# Side-chain replacements in a nanobody against an AlpA-family regulator

A tryptophan, set in a helix amid leucines and an isoleucine, was the most distinctive residue of the site on the target, a bacterial transcriptional regulator of the AlpA family. The binder was a nanobody of 126 residues. All structures and binding outcomes were computed, not measured.

Target sequence: MSTSTSEGQILTIKQVADYLKVTERTIYRLAAAKRIPAFKVGGTWRFSRADIDSWIKQQSMEALDPSREEEYTGKSQINDGERK

Starting nanobody: EVQLVESGGGVVQPGGSLRLSCAASGFTIEDYHMHWVRQAPGKGPEWVSSIIDDEGRTLYADSVKGRFTISRDNSKNTLYLQMNSLRPEDTALYYCARTQFVFDEETLTLRRDIYSSQGTLVTVSS

Computed backbone of the complex, before any changes:
């Protein structure tokens, strides 16, 4: 059993930058543009560990699963949202 | 020159184990997110596992959680996948990949630069 609360951990910009292997400035710009799950506490950006882990997992799946996209000619949209 | 060279594939019986290796050259694996991906015959690629920070934090697809273990040895610049309790549905071409997030200033998004190895075949059959 574990009493760790890593799923509930709140991350700083530095921690997220380390996670993504990018600069802190990049994280600032993503958060300001609402391109990464983020919220503010007292004017400072904060990030839910669980939201960031889910976001990274989704980014990895999208990058590595769709990488065979050319053979499907871009029309292999299996995801739900009906589209034309 | 960037290279990823994998090894360790082969034929194994259900319930067996294999350990895959992916040796990197031309870059340092700890500076990147490293992944294992598999592609079963007639299917699209399926993300299997990633190792994403300096302390070896790992993520797994639900289909392999508890059976597969990703690891790396930074001194040998090599990524590993220990596969235990193998099942016939694990049969696939397994390859490793390196990704790096690149900030796209025009869209204000992250793109991923991806470099993949050619793959090693794992066949699980009785």
């Amino acid at each position: 059993m574990s009493t760790s609360t890593s799923e509930g951990q709140i991350l700083t910009i530095k921690q997220v930058a380390d996670y993504l292997k990018v600069t802190e400035r990049t994280i600032y710009r993503l958060a300001a543009a609402k391109r990464i799950p983020a919220f503010k506490v007292g004017g400072t950006w904060r990030f839910s560990r669980a939201d960031i882990d889910s976001w990274i997992k989704q980014q990895s799946m999208e990058a590595l699963d769709p990488s065979r996209e050319e053979e499907y000619t871009g029309k292999s949209q299996i995801n739900d949202g009906e589209r034309k | 020159e960037v290279q990823l060279v994998e090894s360790g594939g082969g034929v194994v019986q259900p319930g067996g184990s294999l350990r895959l290796s992916c040796a990197a050259s031309g870059f340092t694996i700890e500076d990147y997110h490293m992944h294992w991906v598999r592609q079963a015959p007639g299917k699209g690629p399926e993300w299997v596992s990633s190792i994403i920070d300096d302390e070896g934090r790992t993520l797994y697809a639900d289909s392999v959680k508890g059976r597969f273990t990703i690891s790396r040895d930074n001194s040998k610049n090599t990524l590993y996948l220990q596969m235990n309790s193998l099942r016939p549905e694990d049969t696939a071409l397994y390859y490793c990949a390196r990704t790096q997030f690149v900030f796209d200033e025009e869209t204000l998004t992250l793109r991923r630069d991806i470099y993949s190895s050619q793959g090693t075949l794992v066949t699980v059959s009785s």

Residues were numbered sequentially along each chain, not by an antibody scheme. In the starting model, the binder's first and second loops met target Tyr19, Leu20 and Lys21. Its long third loop covered target Thr26, Arg29, Leu30, Ala33 and Trp55, while framework residues around binder Trp47 lay against the target helix bearing Lys57 and Leu64. Each variant was built from and compared with the template, meaning the best design up to that point.

## 1. Leu110Val and Ile114Val

With Leu110Val and Ile114Val, the predicted interaction was undermined. Binder Leu110 had rested on target Leu30 and Trp55, and Ile114 on target Ala63 and Leu64. The shorter valines may have left these hydrophobic patches underfilled, but the variant could not be placed reliably, and neither replacement could be blamed alone.

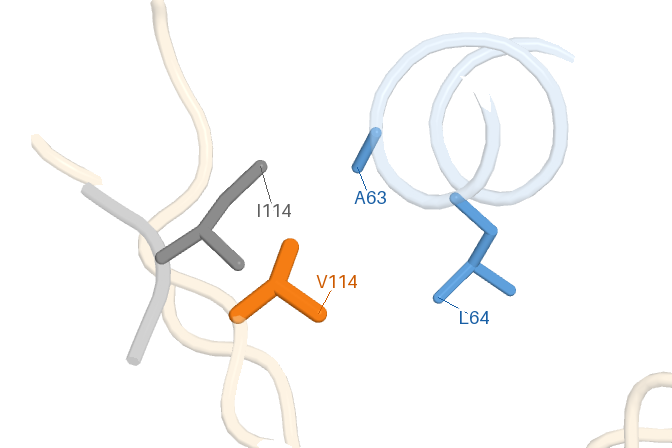
Binder Ile114Val beside target Ala63 and Leu64, with the old side chain gray, the new one orange and target residues blue. Here and below, any dashes link polar atoms that lie close in one sampled model; some don't hold up in repeat predictions, and the text doesn't count them.

## 2. Glu30Ser and Leu108Glu

Glu30Ser with Leu108Glu was judged neutral for predicted binding. Binder residue 30 kept its backbone hydrogen bond to target Lys21. Binder residue 108 exchanged packing on target Ala33 for a salt bridge with Arg29, possibly an even trade. The starting design remained the template.

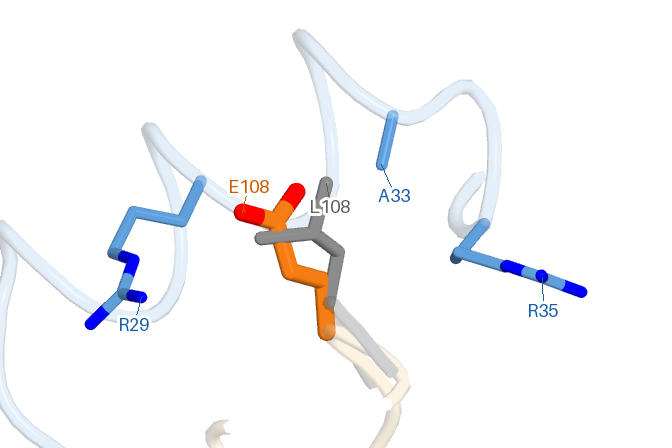
Binder Leu108Glu with target Arg29, Ala33 and Arg35.

## 3. Leu108Gly and Ile114Phe

The modelled complex with the Leu108Gly and Ile114Phe variant was less tight than the template's. Glycine removed the side chain that had touched target Ala33, and phenylalanine introduced a rigid ring where isoleucine had met target Ala63 and Leu64. Either lost packing or excess bulk was plausible, but no dependable binding geometry emerged to distinguish them.

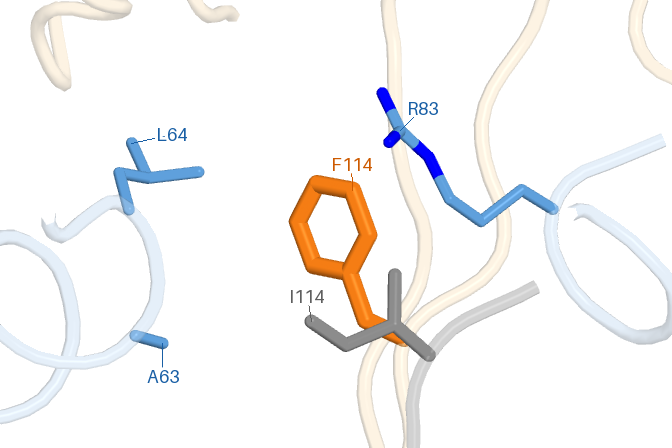
Binder Ile114Phe with target Ala63 and Leu64.

## 4. Phe101Ile and Leu108Tyr

The variant carrying Phe101Ile and Leu108Tyr was expected to bind less strongly. It removed a ring that had lain against target Leu20 and Gln59 and added one at the position facing target Ala33. Its placement was uncertain, so the new contacts and each replacement's share of the loss were unknown.

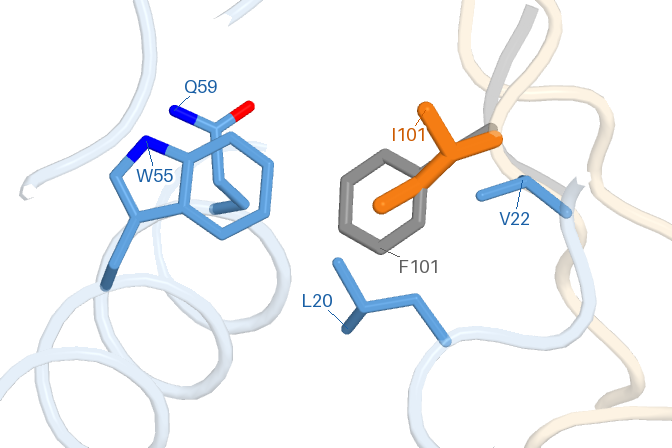
Binder Phe101Ile with target Leu20, Val22, Trp55 and Gln59.

## 5. Leu108Ile

Variant Leu108Ile, assessed against the target, showed a gain in predicted affinity. Leucine had touched only target Ala33, whereas isoleucine also reached Arg29 and formed a backbone hydrogen bond to Arg35. Branching nearer the backbone may have seated the loop better. Binder Phe101 additionally met target Trp55, although binder Glu30 and Asp53 lost their hold on target Lys21 and Tyr19, respectively. This variant became the template.

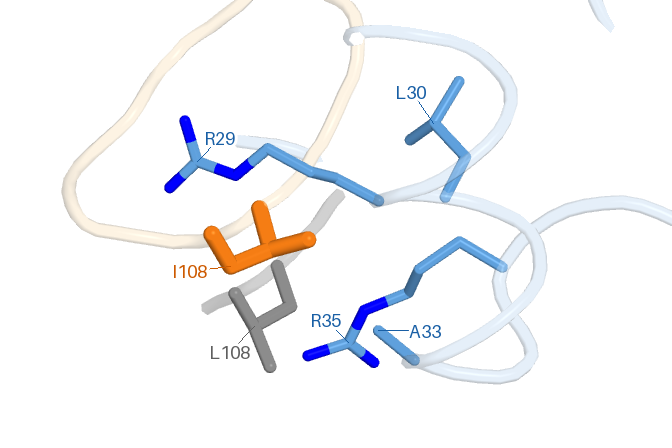
Binder Leu108Ile with target Arg29, Leu30, Ala33 and Arg35.

## 6. Phe103Leu

Owing to Phe103Leu, the computed interaction was weakened. The ring had spanned target Thr26, Arg29 and Leu30, but leucine missed Leu30. The binder shifted and its Phe101 left target Trp55. New hydrogen bonds to target Lys21 and Gln59 apparently did not repay the lost hydrophobic packing.

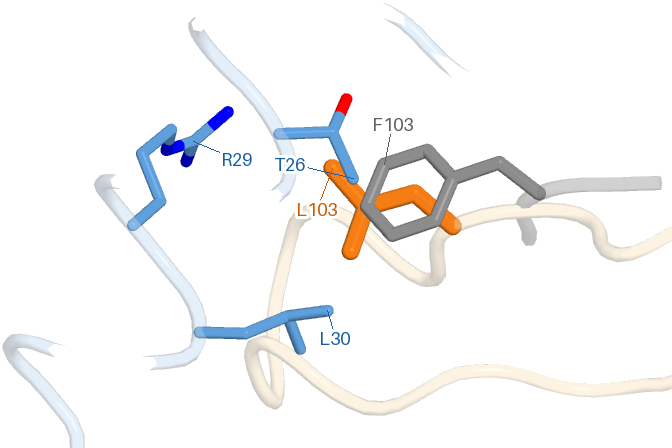
Binder Phe103Leu with target Thr26, Arg29 and Leu30.

## 7. Ser50Thr

Ser50Thr counted as neutral for modelled binding. Serine and threonine both merely grazed target Ser60, leaving the added methyl little to do. As the binder moved, its Trp47 gained contact with target Leu64 and its His33 lost contact with target Lys21. The replacement was not retained.

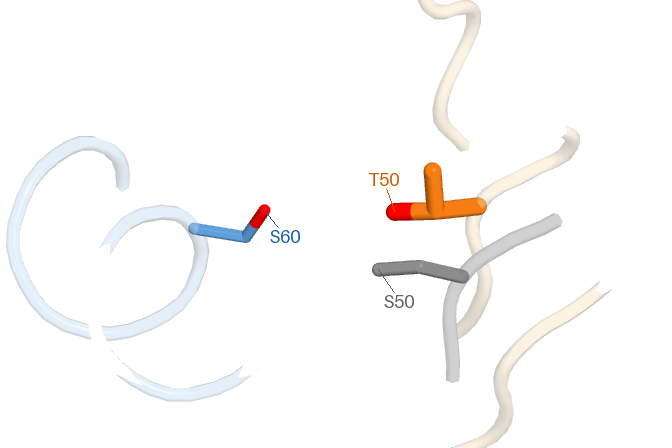
Binder Ser50Thr with target Ser60.

## 8. Arg111Lys

The complex with the Arg111Lys variant was predicted to be about as tight as the template's. Neither side chain engaged the target consistently, and the charge was preserved. A shift in position brought backbone hydrogen bonds involving target Lys21 and Gln59 without evident benefit, and the template stood.

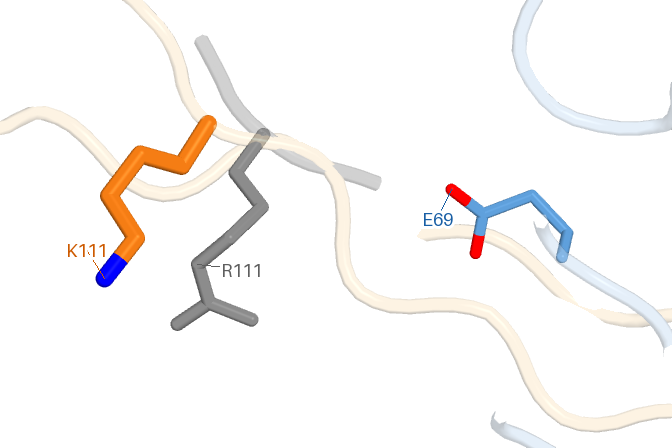
Binder Arg111Lys with target Glu69.

## 9. Arg112Leu

The Arg112Leu variant was expected to bind more strongly. In the template, the arginine touched only target Ala63, while leucine lay against Gln59 as well. A compact nonpolar side chain probably suited this helix face better than a long, charged one without a polar partner. Binder Trp47 lost contact with target Ser60, but Leu112 was carried forward.

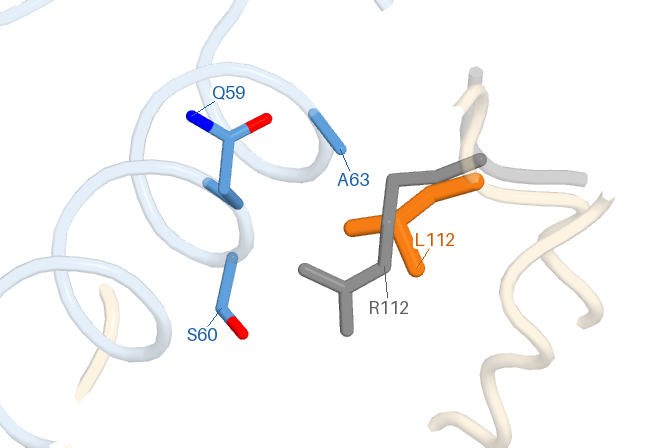
Binder Arg112Leu with target Gln59, Ser60 and Ala63.

## 10. Arg57Gln

Variant Arg57Gln showed essentially no change in computed affinity. Binder Arg57 had hydrogen-bonded to target Tyr19 and packed against Tyr19 and the similarly charged Arg49. Glutamine kept only the Tyr19 packing. Relief from repulsion may have offset the lost contacts, and the template kept arginine.

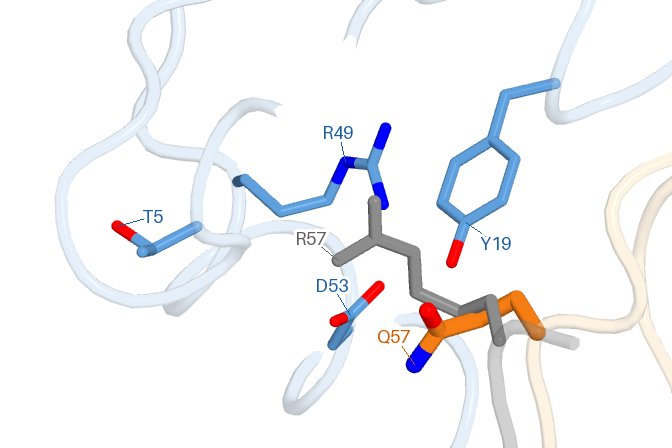
Binder Arg57Gln with target Tyr19, Arg49 and Asp53.

## 11. Asp53Tyr and Arg57Gln

Together, Asp53Tyr and Arg57Gln undermined the predicted interaction. Binder Asp53 had only brushed target Tyr19, whereas tyrosine lay on target Asp18 and Lys21 and hydrogen-bonded to the Asp18 backbone. However, the binder moved, and its residues 33 and 57 both lost hydrogen bonds to target Tyr19. Since Arg57Gln alone had been neutral, the arginine may have mattered more in this shifted arrangement.

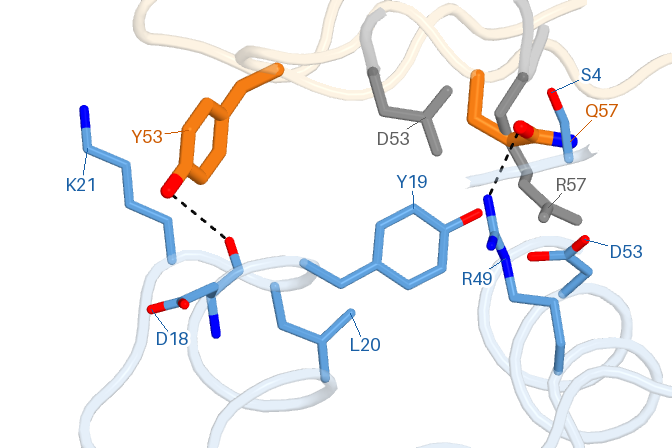
Binder Asp53Tyr and Arg57Gln with target Asp18, Tyr19, Lys21 and Arg49.

## 12. Asp53Tyr and Asp54Lys

Asp53Tyr with Asp54Lys was judged a winner for predicted binding. Binder Tyr53 again covered target Asp18 and Lys21, this time with binder Arg57 present. In the repositioned binder, Asp31 made a backbone hydrogen bond to target Lys21, and His33 switched its hydrogen bond from the backbone of target Tyr19 to that of Leu20.

Binder Asp54 had already lost its initial salt bridge to target Lys21, and lysine found no lasting partner either. The contacts thus pointed toward the tyrosine, although this variant did not isolate it. Both replacements entered the template.

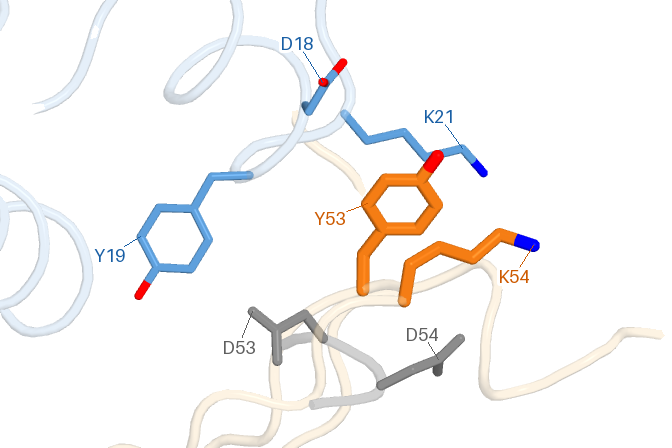
Binder Asp53Tyr and Asp54Lys with target Asp18, Tyr19 and Lys21, the old binder superimposed on the new pose.

## 13. Tyr53Asp and Arg57Tyr

The modelled complex with the Tyr53Asp and Arg57Tyr variant was far less tight than the template's. Aspartate scarcely reached target Asp18 and Lys21, and the binder shifted. Binder Tyr57 still touched target Tyr19 but lacked the arginine's hydrogen bond to it, as well as the salt bridge that arginine had by then formed with target Asp53. Both replacements plausibly contributed.

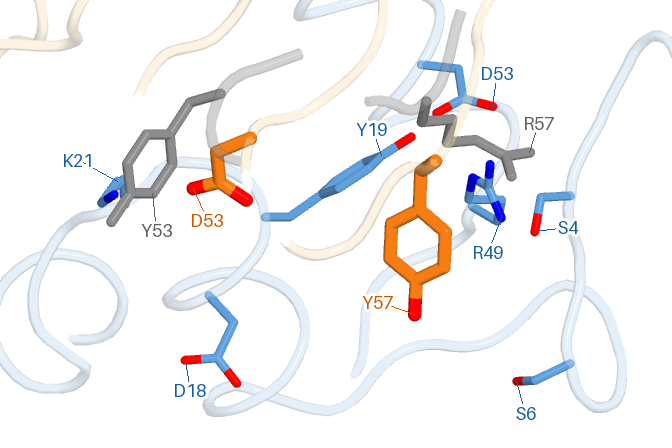
Binder Tyr53Asp and Arg57Tyr with target Asp18, Tyr19, Lys21, Arg49 and Asp53.

## 14. Tyr53Ser and Ile108Leu

The variant carrying Tyr53Ser and Ile108Leu was expected to bind far less strongly. Serine only skimmed target Tyr19 and Lys21, where the ring had covered Asp18 and Lys21. Leucine retained target Ala33 but gave up the Arg29 packing and the backbone hydrogen bond to Arg35. Loosening separate loops at once may have explained the size of the loss.

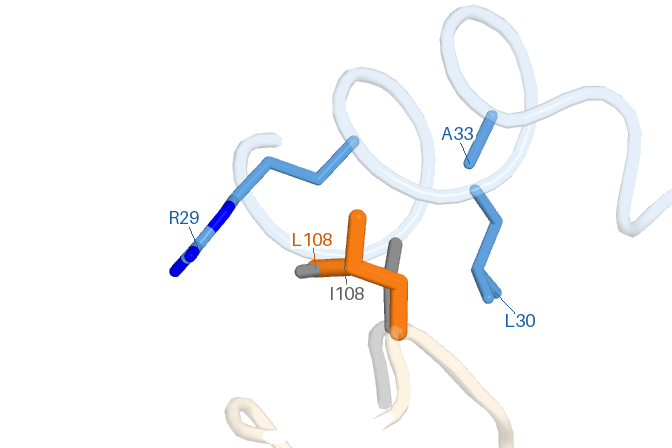
Binder Ile108Leu with target Arg29, Leu30 and Ala33.

## 15. Ile52Met

Variant Ile52Met, modelled against the target, gained predicted affinity. In the template, isoleucine touched target Tyr19 alone, whereas methionine bridged Tyr19 and Ile56. Its longer, flexible, unbranched chain probably fitted the space between these hydrophobic side chains. Met52 was carried forward.

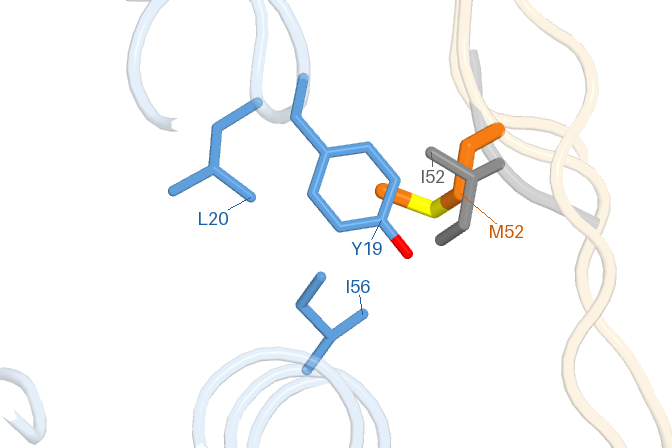
Binder Ile52Met with target Tyr19, Leu20 and Ile56.

## 16. Ser50Val and Ile114Leu

With Ser50Val and Ile114Leu, the computed interaction was reinforced. Local contacts did not explain this: valine lost serine's faint touch on target Ser60, and leucine met target Ala63 and Leu64 more lightly than isoleucine had.

The benefit may have been indirect. Binder Tyr53 gained a hydrogen bond to the target Asp18 backbone, Tyr60 a backbone hydrogen bond to target Lys57, and Leu112 packing on target Ser60, although binder His35 left target Leu64 and binder Leu59 left target Lys57. Both replacements joined the template.

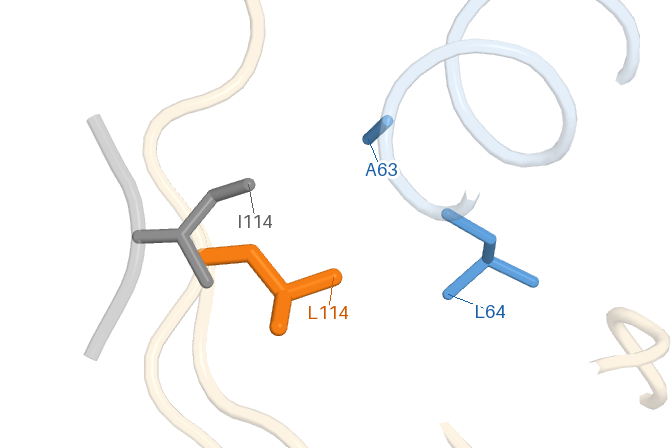
Binder Ile114Leu with target Ala63 and Leu64.

## 17. Tyr53Asp

Tyr53Asp counted as a setback for predicted binding. Aspartate made no persistent contact, forfeiting the ring's packing on target Asp18 and Lys21 and its hydrogen bond to the Asp18 backbone. Binder Asp31 released target Lys21, and binder His33 returned to the target Tyr19 backbone. Because binder Lys54 remained, this variant showed that the tyrosine itself mattered in this template.

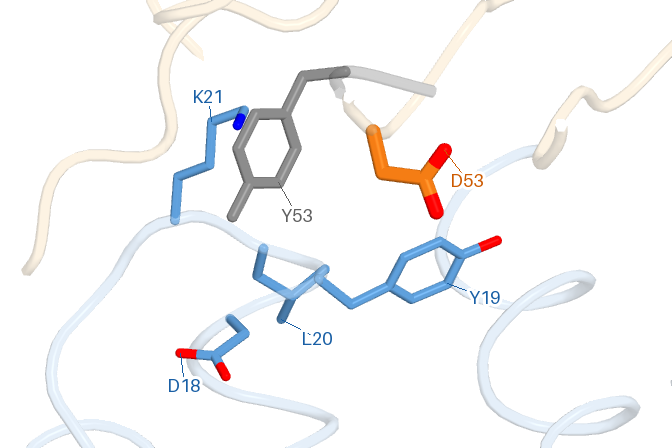
Binder Tyr53Asp with target Asp18, Tyr19, Leu20 and Lys21.

## 18. Glu105Tyr

The complex with the Glu105Tyr variant was computed to be about as tight as the template's. A salt bridge with target Arg29 gave way to a glancing contact. The ion pair apparently added little, as is common where water competes for the charges. The template kept Glu105.

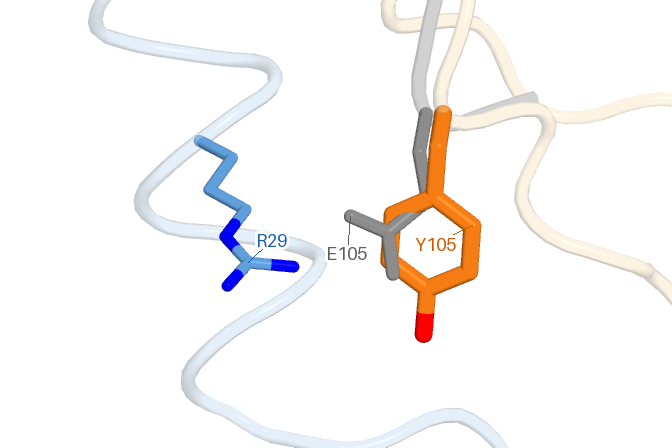
Binder Glu105Tyr with target Arg29.

## 19. Met52Tyr

The Met52Tyr variant was predicted to bind far less strongly. Tyrosine touched target Tyr19 and Ile56, as methionine had, but binder His33 and Tyr60 lost their hydrogen bonds to target Leu20 and Lys57, and binder Leu59 left target Ile56. The rigid ring may have pushed its neighbors out of place, a cost that new packing of binder Trp47 on target Leu64 did not appear to offset.

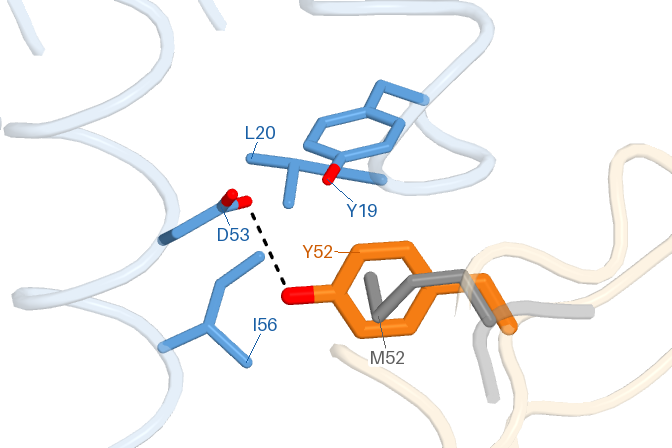
Binder Met52Tyr with target Tyr19, Leu20, Asp53 and Ile56.

## The final design and what the predictions favored

Variant 16 was the best design overall, with far better predicted binding than the start and a confidently modelled interface. It carried Ser50Val, Ile52Met, Asp53Tyr, Asp54Lys, Leu108Ile, Arg112Leu and Ile114Leu.

Final nanobody: EVQLVESGGGVVQPGGSLRLSCAASGFTIEDYHMHWVRQAPGKGPEWVSVIMYKEGRTLYADSVKGRFTISRDNSKNTLYLQMNSLRPEDTALYYCARTQFVFDEETITLRLDLYSSQGTLVTVSS

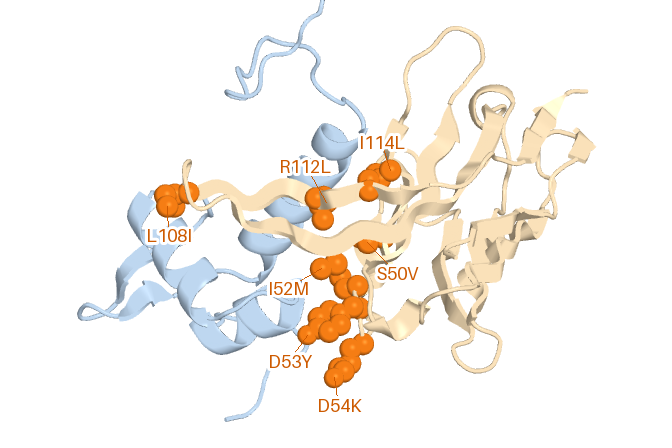
The whole final complex, with the target pale blue, the binder pale orange and side chains that differ from the start as orange spheres.

The predictions favored closely fitted hydrophobic side chains along the binder's third loop: phenylalanine at 103 to reach target Leu30, isoleucine at 108 against target Arg29 and Ala33, and leucine at 112 along target Gln59, Ser60 and Ala63. Binder Phe101 and Leu110 covered target Trp55, and variants that shrank them fared worse, though always alongside another replacement. Framework Trp47 lay on the same target helix but was never varied.

Around target Tyr19, the favored binder residues were a flexible methionine at 52 that also reached target Ile56, and a tyrosine at 53 over target Asp18 and Lys21. That tyrosine helped in designs that kept binder Arg57, which bonded to target Tyr19 and Asp53. Val50 and Leu114 were supported only as a pair, Lys54 was never tested alone, and the replacements at binder positions 105 and 111 made little difference.

The predictions argued against tyrosine at binder position 52, a return to a small polar residue at 53, and shortening the third loop's hydrophobic side chains. Added hydrogen bonds or salt bridges did not by themselves bring a predicted gain, and the clearest single improvements came from nonpolar side chains that extended their packing across neighboring target residues.